The target is an SH3 domain-containing protein, or possibly one domain of it. Its site is a patch of strands and adjoining loops, with hydrophobic side chains among basic ones.

Target sequence: MKTLYKAAIAVMAGVMGTGTVAVPAAFADAGPAGVPVAVPAVNAYAKGLVTSHHRLAIRARPTTHSRVLGHLHPGQIVDIKCWARGQSVHGDRTWYRLGISTPEWVAGRYIRIIKGRVHHC

The binder is a nanobody, starting from: QLQLVESGGGLVQPGGSLRLSCEASGSTDGIIVNAWYRQAPGKQRELVAWILSDDDTFYADSVKGRFTISRDNAKNTVYLQMNSLRPEDTAIYYCAALVDVDDDVERHWGKGTPVTVSS

Predicted complex (target, then binder):
């Protein structure tokens, strides 16, 4: 099981007014107690479970009128970067942006967030 | 190490019932979703039902109203009650668990239990 040890990988130094000499990051890894560590958040996107009954279209924009870029399958787990309002799909205007560098969107009606929190884009 | 063992499959006539069980053992603390999938011959594995840790449930349209997923946390066991079985329900049924790990969610599978619905 991959537990919390990854959360300690990226330790940032607080260098206000001390140049490069204040590197609490190295001391945090060596175990300096009580040093606040501005770890870059372990930027785990939220996890979505695909709840559609059939394959779910991945769209270029948050609308069913944009180009289909691919498909997700029922029960698939996907990374969710953020949400935005888009075209209503069966009464739900929520669209999720997938957690990849290019903008790819899925209708939020067919996604259940099972881990993490999703912020507004 | 998480292990999932299905039981309760077999041969049944149309209209009959079966109850599948999935017992989890080992590292069960991280399970956030329990699910049943099935795979009919020559077809892709498909989601049948899932149950979340808050007891929210989902059913594929083809089984809704006939199948019921439930869980007994004291026994680390998930059930699929299958009623009004039809020949198209014939498949190997797989228990699955989605496990919360560090930065990800891992899917673990049982070995499957065959169900045959035939007159």
């Amino acid at each position: 099981m991959k537990t919390l040890y990854k959360a300690a990988i990226a330790v940032m130094a607080g260098v206000m007014g001390t140049g490069t000499v204040a590197v609490p990051a190295a001391f945090a890894d060596a175990g300096p107690a009580g040093v606040p560590v501005a770890v870059p958040a372990v930027n785990a996107y939220a996890k979505g479970l695909v709840t559609s009954h059939h394959r779910l279209a991945i769209r270029a924009r948050p609308t069913t009128h944009s180009r289909v870029l691919g498909h997700l399958h029922p029960g698939q787990i996907v990374d969710i970067k953020c949400w935005a309002r888009g075209q209503s799909v069966h009464g739900d205007r929520t669209w999720y942006r997938l957690g990849i560098s290019t903008p790819e969107w899925v209708a939020g009606r067919y996604i259940r967030i099972i881990k993490g929190r999703v912020h507004h884009c | 190490q998480l292990q999932l063992v299905e039981s309760g499959g077999g041969l049944v006539q149309p209209g009959g019932s079966l109850r599948l069980s999935c017992e989890a053992s080992g590292s069960t603390d991280g399970i956030i979703v329990n699910a049943w999938y099935r795979q009919a011959p020559g077809k892709q594995r498909e989601l049948v039902a899932w149950i979340l840790s808050d007891d929210d449930t989902f059913y594929a349209d083809s089984v809704k109203g006939r199948f019921t997923i439930s869980r007994d946390n004291a026994k680390n066991t998930v059930y699929l009650q299958m009623n009004s079985l039809r020949p198209e329900d014939t498949a190997i049924y797989y228990c699955a668990a989605l496990v919360d790990v560090d930065d990800d969610v891992e899917r673990h599978w049982g070995k499957g239990t065959p169900v045959t619905v035939s007159s």

Numbering is sequential along each chain, not by an antibody scheme. The target's strands contribute K47, L49, V50, G75, Q76, I77, R112, I114 and K115, and its loops T51, H53 and P74. All structures and binding changes here are computed predictions, not measurements. Each mutant is made from, and compared with, the best design so far, called the parent.

D56→L, in the binder's CDR2, removes an aspartate that lies against target R112 and forms a salt bridge with it. Bearing this change, the binder is predicted to bind about as strongly, and the parent stays. Leucine only grazes R112 in a shifted pose, so this bridge seems dispensable.

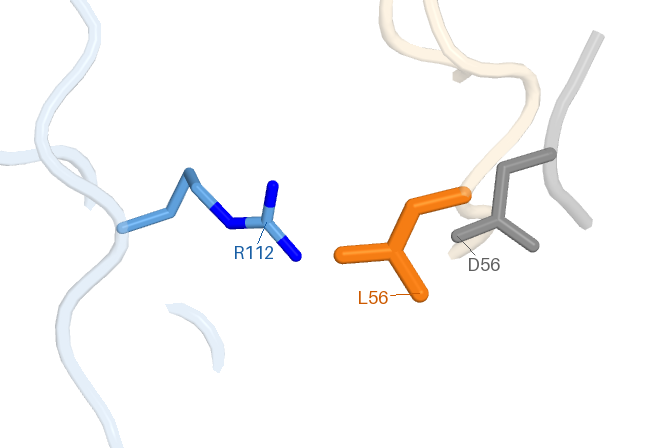
D56→L beside target R112, with the old side chain gray, the new one orange and the target blue. In every panel, a dashed line is a polar contact in that particular model; the text goes by what most predictions agree on, which may be fewer bonds.

D103→W and R107→M alter CDR3, where D103 brushes target K6, A44, K47 and K115, and R107 hydrogen-bonds to the target's G75 backbone. The mutant is a worse predicted binder than the parent. It has no reliable pose; methionine cannot replace arginine's hydrogen bond, but tryptophan's bulk could also be responsible.

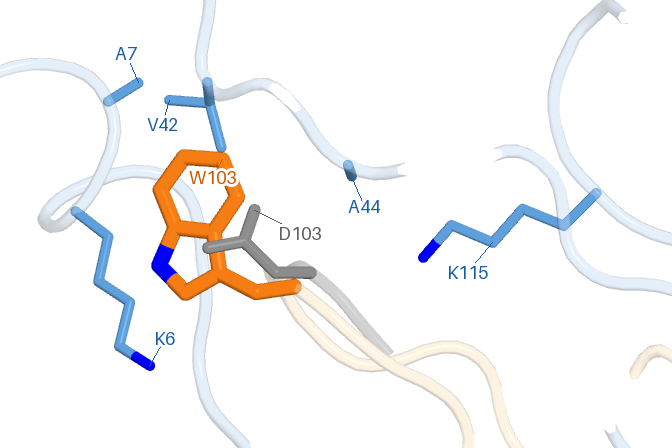
D103→W laid onto the parent's pose, near target K6, A44 and K115.

V101→T and D104→S replace CDR3 residues that both make backbone hydrogen bonds with target K115; D104 also forms a salt bridge with target K47. Together they weaken the modelled interaction. The pose is uncertain, though losing the charge opposite K47 is a plausible cause.

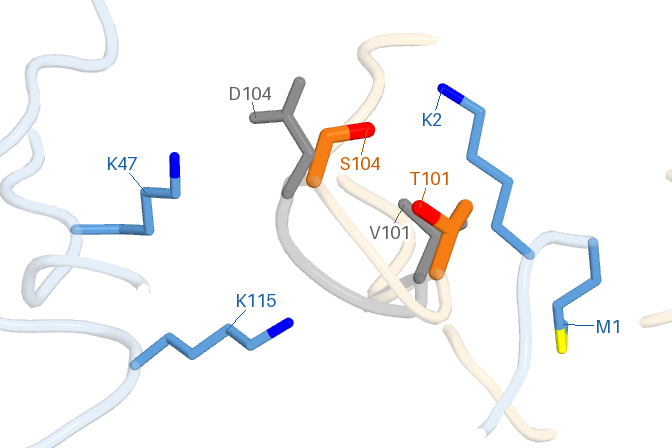
V101→T and D104→S on the parent's pose, with target K47 and K115.

D56→N neutralizes the partner of target R112, while F58→Y adds a hydroxyl to a CDR2 ring resting on target T51 and H53. Judged against the parent, the pair makes little difference to predicted binding and is not kept. In a shifted pose, N56 skims R112 and Y58 retains T51. New packing of binder I32 on target I114, and binder W50 on target G75, may compensate.

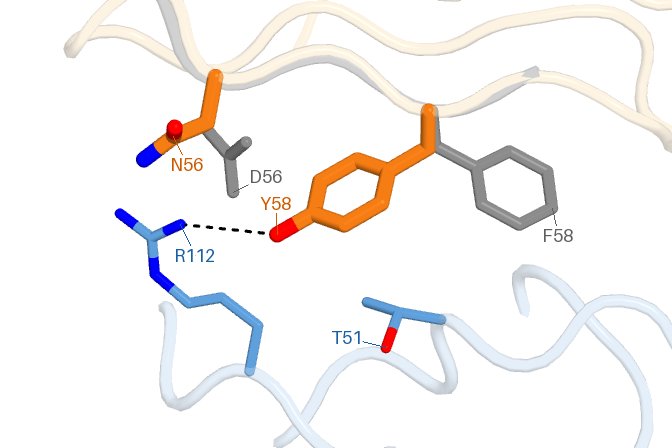
D56→N and F58→Y with target T51 and R112, the parent laid onto the new pose.

D56→S and D100→L remove the acids that pack against and pair with target R112 and K115, respectively. With both changes, the binder is expected to bind less strongly. No dependable pose emerges. Since other replacements of D56 are tolerated, suspicion falls on D100 in CDR3, though it is not changed alone.

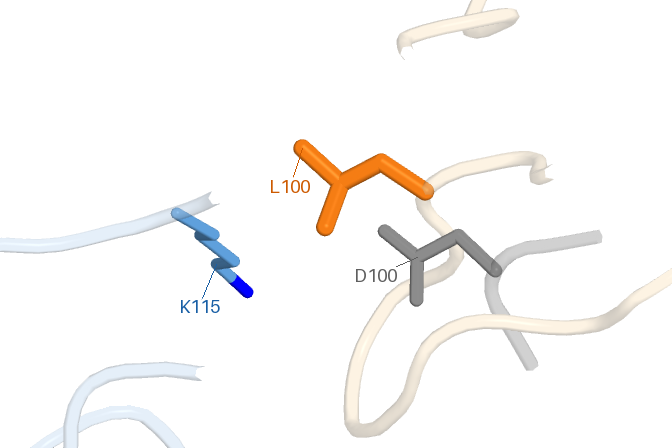
D100→L next to target K115.

I32→F enlarges a CDR1 residue in light contact with target I114, and D102→Q replaces a CDR3 residue whose backbone hydrogen-bonds to target K115. This mutant is modelled as a poorer binder than the parent. Its placement is unresolved, so contacts cannot explain the loss.

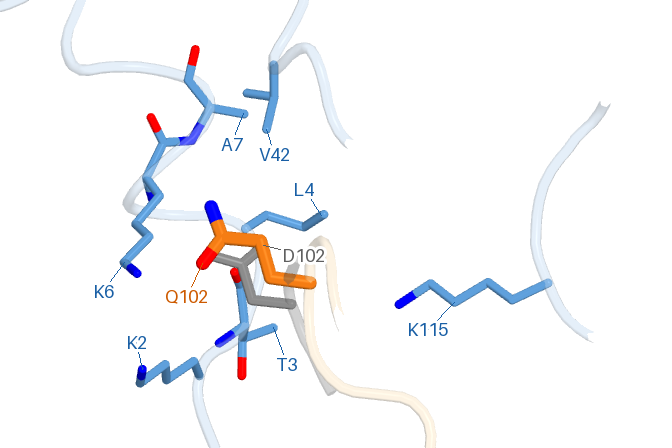
D102→Q on the parent's pose, with target residues including K6, V42 and K115.

D102→F alone puts an aromatic ring at that backbone contact with target K115. It leaves the predicted interaction about as strong and is not carried forward. F102 loses the hydrogen bond and only brushes target A38 and K115, while binder I32 settles against target I114. The aspartate itself appears unnecessary.

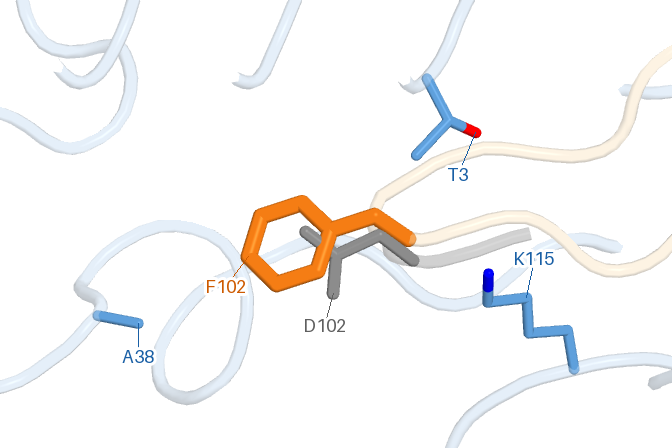
D102→F near target A38 and K115, the parent laid onto the new pose.

L98→Y replaces a CDR3 leucine that rests on target I77. The change improves predicted binding, and this mutant becomes the parent. Tyrosine keeps I77, reaches target L49 and hydrogen-bonds to the target's G75 backbone. Its ring probably covers more hydrophobic surface while its hydroxyl finds a polar partner at the edge. As the pose adjusts, binder D103 meets target A44 and binder D56 stops packing against target R112.

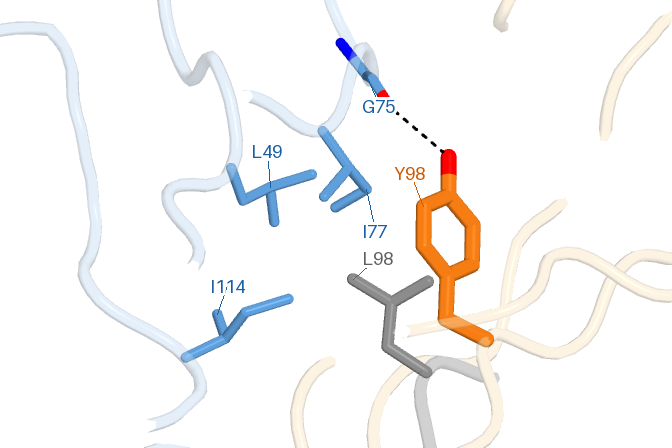
L98→Y among target L49, G75, I77 and I114.

I32→L reshapes a side chain now packed against target I114, and D102→G removes the side chain at a backbone contact with target K115. Bearing both, the binder is predicted to bind more strongly, and both are carried forward. G102 keeps the hydrogen bond, but L32 only grazes I114 and K115. The shifted pose also loses binder D103's packing on target A44 and binder D104's backbone bond to K115. Contacts do not explain the gain; glycine may let CDR3 bend more comfortably, but neither change is isolated.

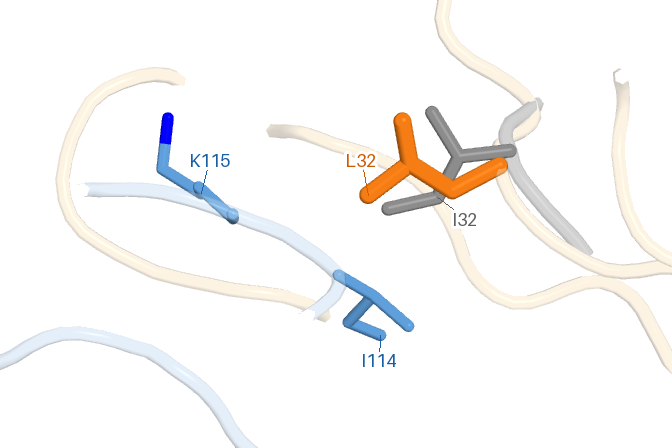
I32→L with target I114 and K115, the parent laid onto the new pose.

V105→T swaps a methyl for a hydroxyl in a CDR3 residue nestled against target K47, I77 and K115. The mutant is a far worse predicted binder than the parent, with no trustworthy pose. Because the two side chains are so alike in shape, the cost of burying a polar group is the likely reason.

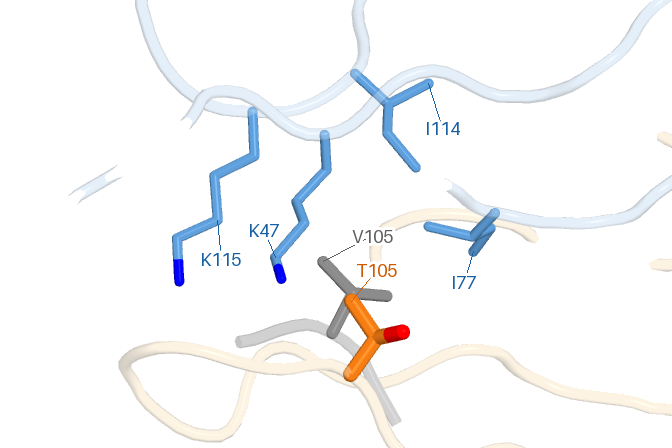
V105→T amid target K47, I77, I114 and K115.

W50→Y and L52→Q alter CDR2, where W50 lies on target L49 and T51, and L52 on target R112. The pair weakens the computed interaction. Y50 keeps both contacts and adds R112, to which Q52 hydrogen-bonds. The pose moves, gaining other hydrogen bonds but losing, among other contacts, binder D54's salt bridge with R112 and binder L47's packing on target P74. This mixed exchange points to no single cause.

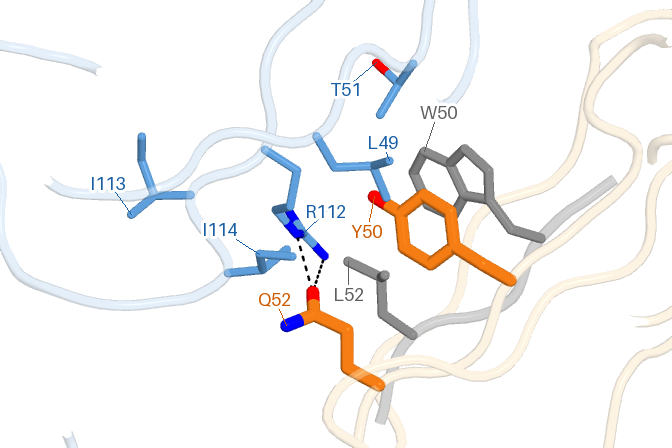
W50→Y and L52→Q facing target L49, T51 and R112.

Y59→A trims a CDR2 residue whose backbone hydrogen-bonds to target H53. Against the parent, predicted binding is essentially unchanged, and tyrosine stays. Alanine has only marginal contact with H53, suggesting that neither the ring nor that bond contributes much.

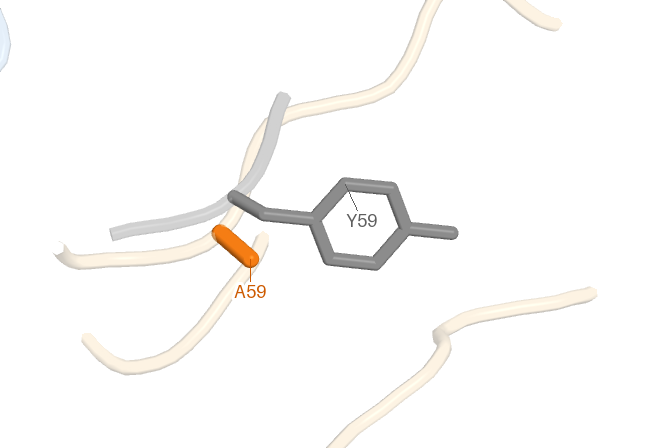
Y59→A, with no target residue near enough to draw.

V105→E puts a charge where valine packs against target K47, I77 and K115. With it, the binder is expected to bind much less strongly. Glutamate merely brushes target K6 and K47, and the shifted pose breaks the bonds from binder Y98 to target G75 and binder D104 to K47. Despite the nearby lysines, this spot seems to need a nonpolar group against I77 and their hydrocarbon stems.

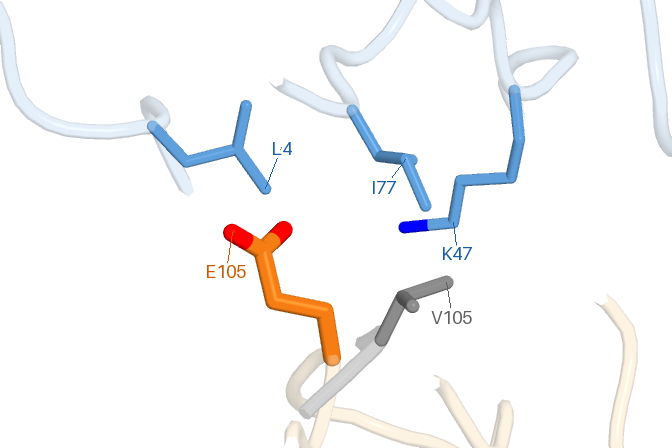
V105→E near target K47 and I77, the parent laid onto the new pose.

D56→E lengthens the acid paired with target R112, and V105→W enlarges the residue seated on target K47, I77 and K115. The mutant is modelled as a much poorer binder and cannot be placed with confidence. Tryptophan may be too large for the valine's space, although D56→E could contribute.

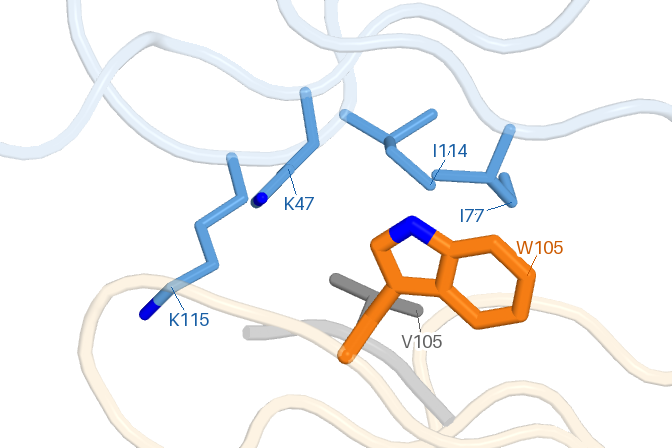
V105→W on the parent's pose, with target K47, I77, I114 and K115.

Y98→L removes the ring contacting target L49, G75 and I77, while D104→L removes the salt bridge to target K47. Together they greatly weaken the predicted interaction. In a shifted pose, L98 holds only I77, and L104 scarcely reaches target K47 and K115. The earlier gain from tyrosine implicates the reversion, and the lost charge may add to it.

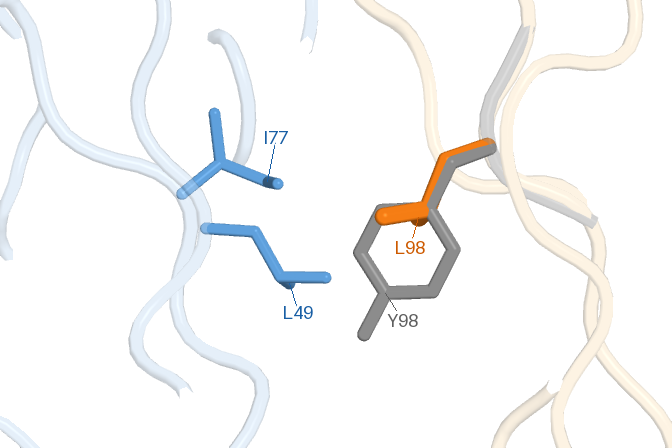
Y98→L with target L49 and I77, the parent laid onto the new pose.

L52→I and F58→G replace CDR2 residues that lean on target R112 and on target S52 and H53, respectively. The pair confers improved predicted binding and gives the new parent. I52 only skims target R112 and I114, and G58 has no lasting contact. The binder shifts, gaining hydrogen bonds from its D61 backbone to target H53 and from its R107 to target G75. It loses its W50 packing on target L49, D54 bridge to R112 and D61 bond to target H54. Removing the ring may allow better seating, but the credit cannot be divided.

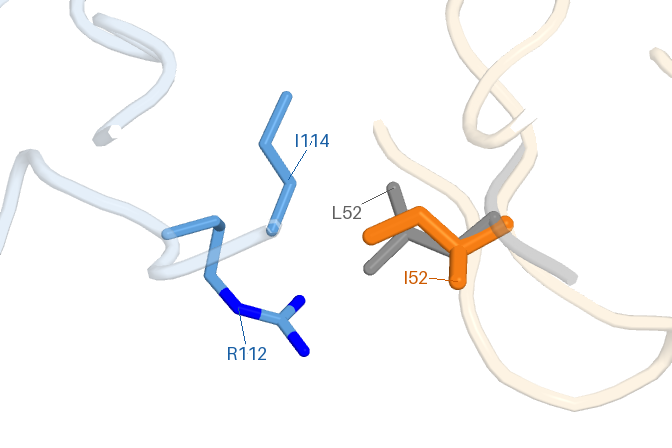
L52→I with target R112 and I114, the parent laid onto the new pose.

Y98→D replaces the ring on target L49, G75 and I77, and G102→D restores an acid at the backbone contact with target K115. Bearing both, the binder is predicted to bind less strongly. D98 hardly reaches I77, whereas D102 keeps its backbone bond and binder D104 regains one to K115. Trading aromatic packing for a charge beside hydrophobic residues is the likelier cause, though losing glycine may also matter.

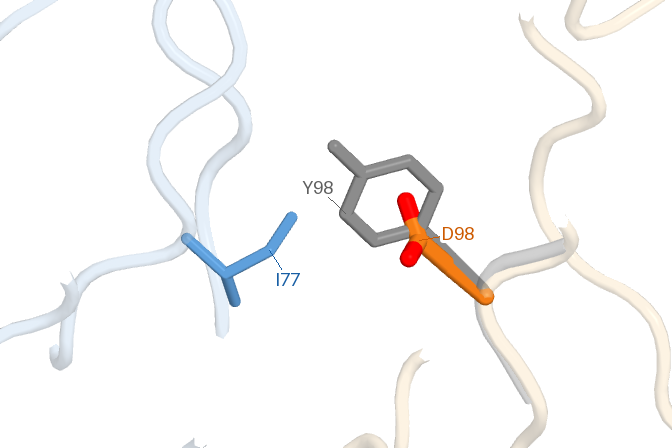
Y98→D beside target I77, the parent laid onto the new pose.

The best design carries I32→L, L52→I, F58→G, L98→Y and D102→G. Its interface is modelled confidently, and it is predicted to bind far better than the start.

Final sequence: QLQLVESGGGLVQPGGSLRLSCEASGSTDGILVNAWYRQAPGKQRELVAWIISDDDTGYADSVKGRFTISRDNAKNTVYLQMNSLRPEDTAIYYCAAYVDVGDDVERHWGKGTPVTVSS

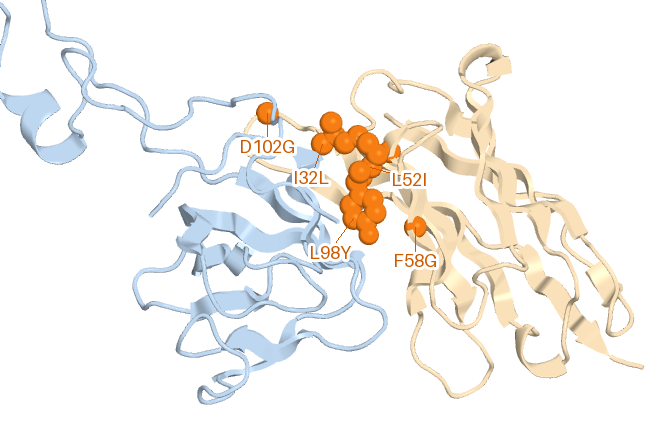
The final complex, with the target pale blue, the binder pale orange and the changed side chains as orange spheres.

The predictions favor a binder that covers target L49, I77 and I114, here using V33, Y98 and V105. The clearest preferences are for tyrosine at binder position 98, whose hydroxyl also reaches the target's G75 backbone, and a small nonpolar side chain at 105. Around them, binder D100 and D104 pair with target K115 and K47, R107 bonds to target G75, and W50 rests on target T51 and R112. These look worth keeping, though each is changed only in a double mutant.

Binder positions 56 and 59 appear tolerant, and glycines at 58 and 102 are favored alongside their companion changes. The predictions argue against polarity, charge or probably bulk at 105, against a smaller side chain at 98, and against removing the CDR3 acids that pair with the target's lysines.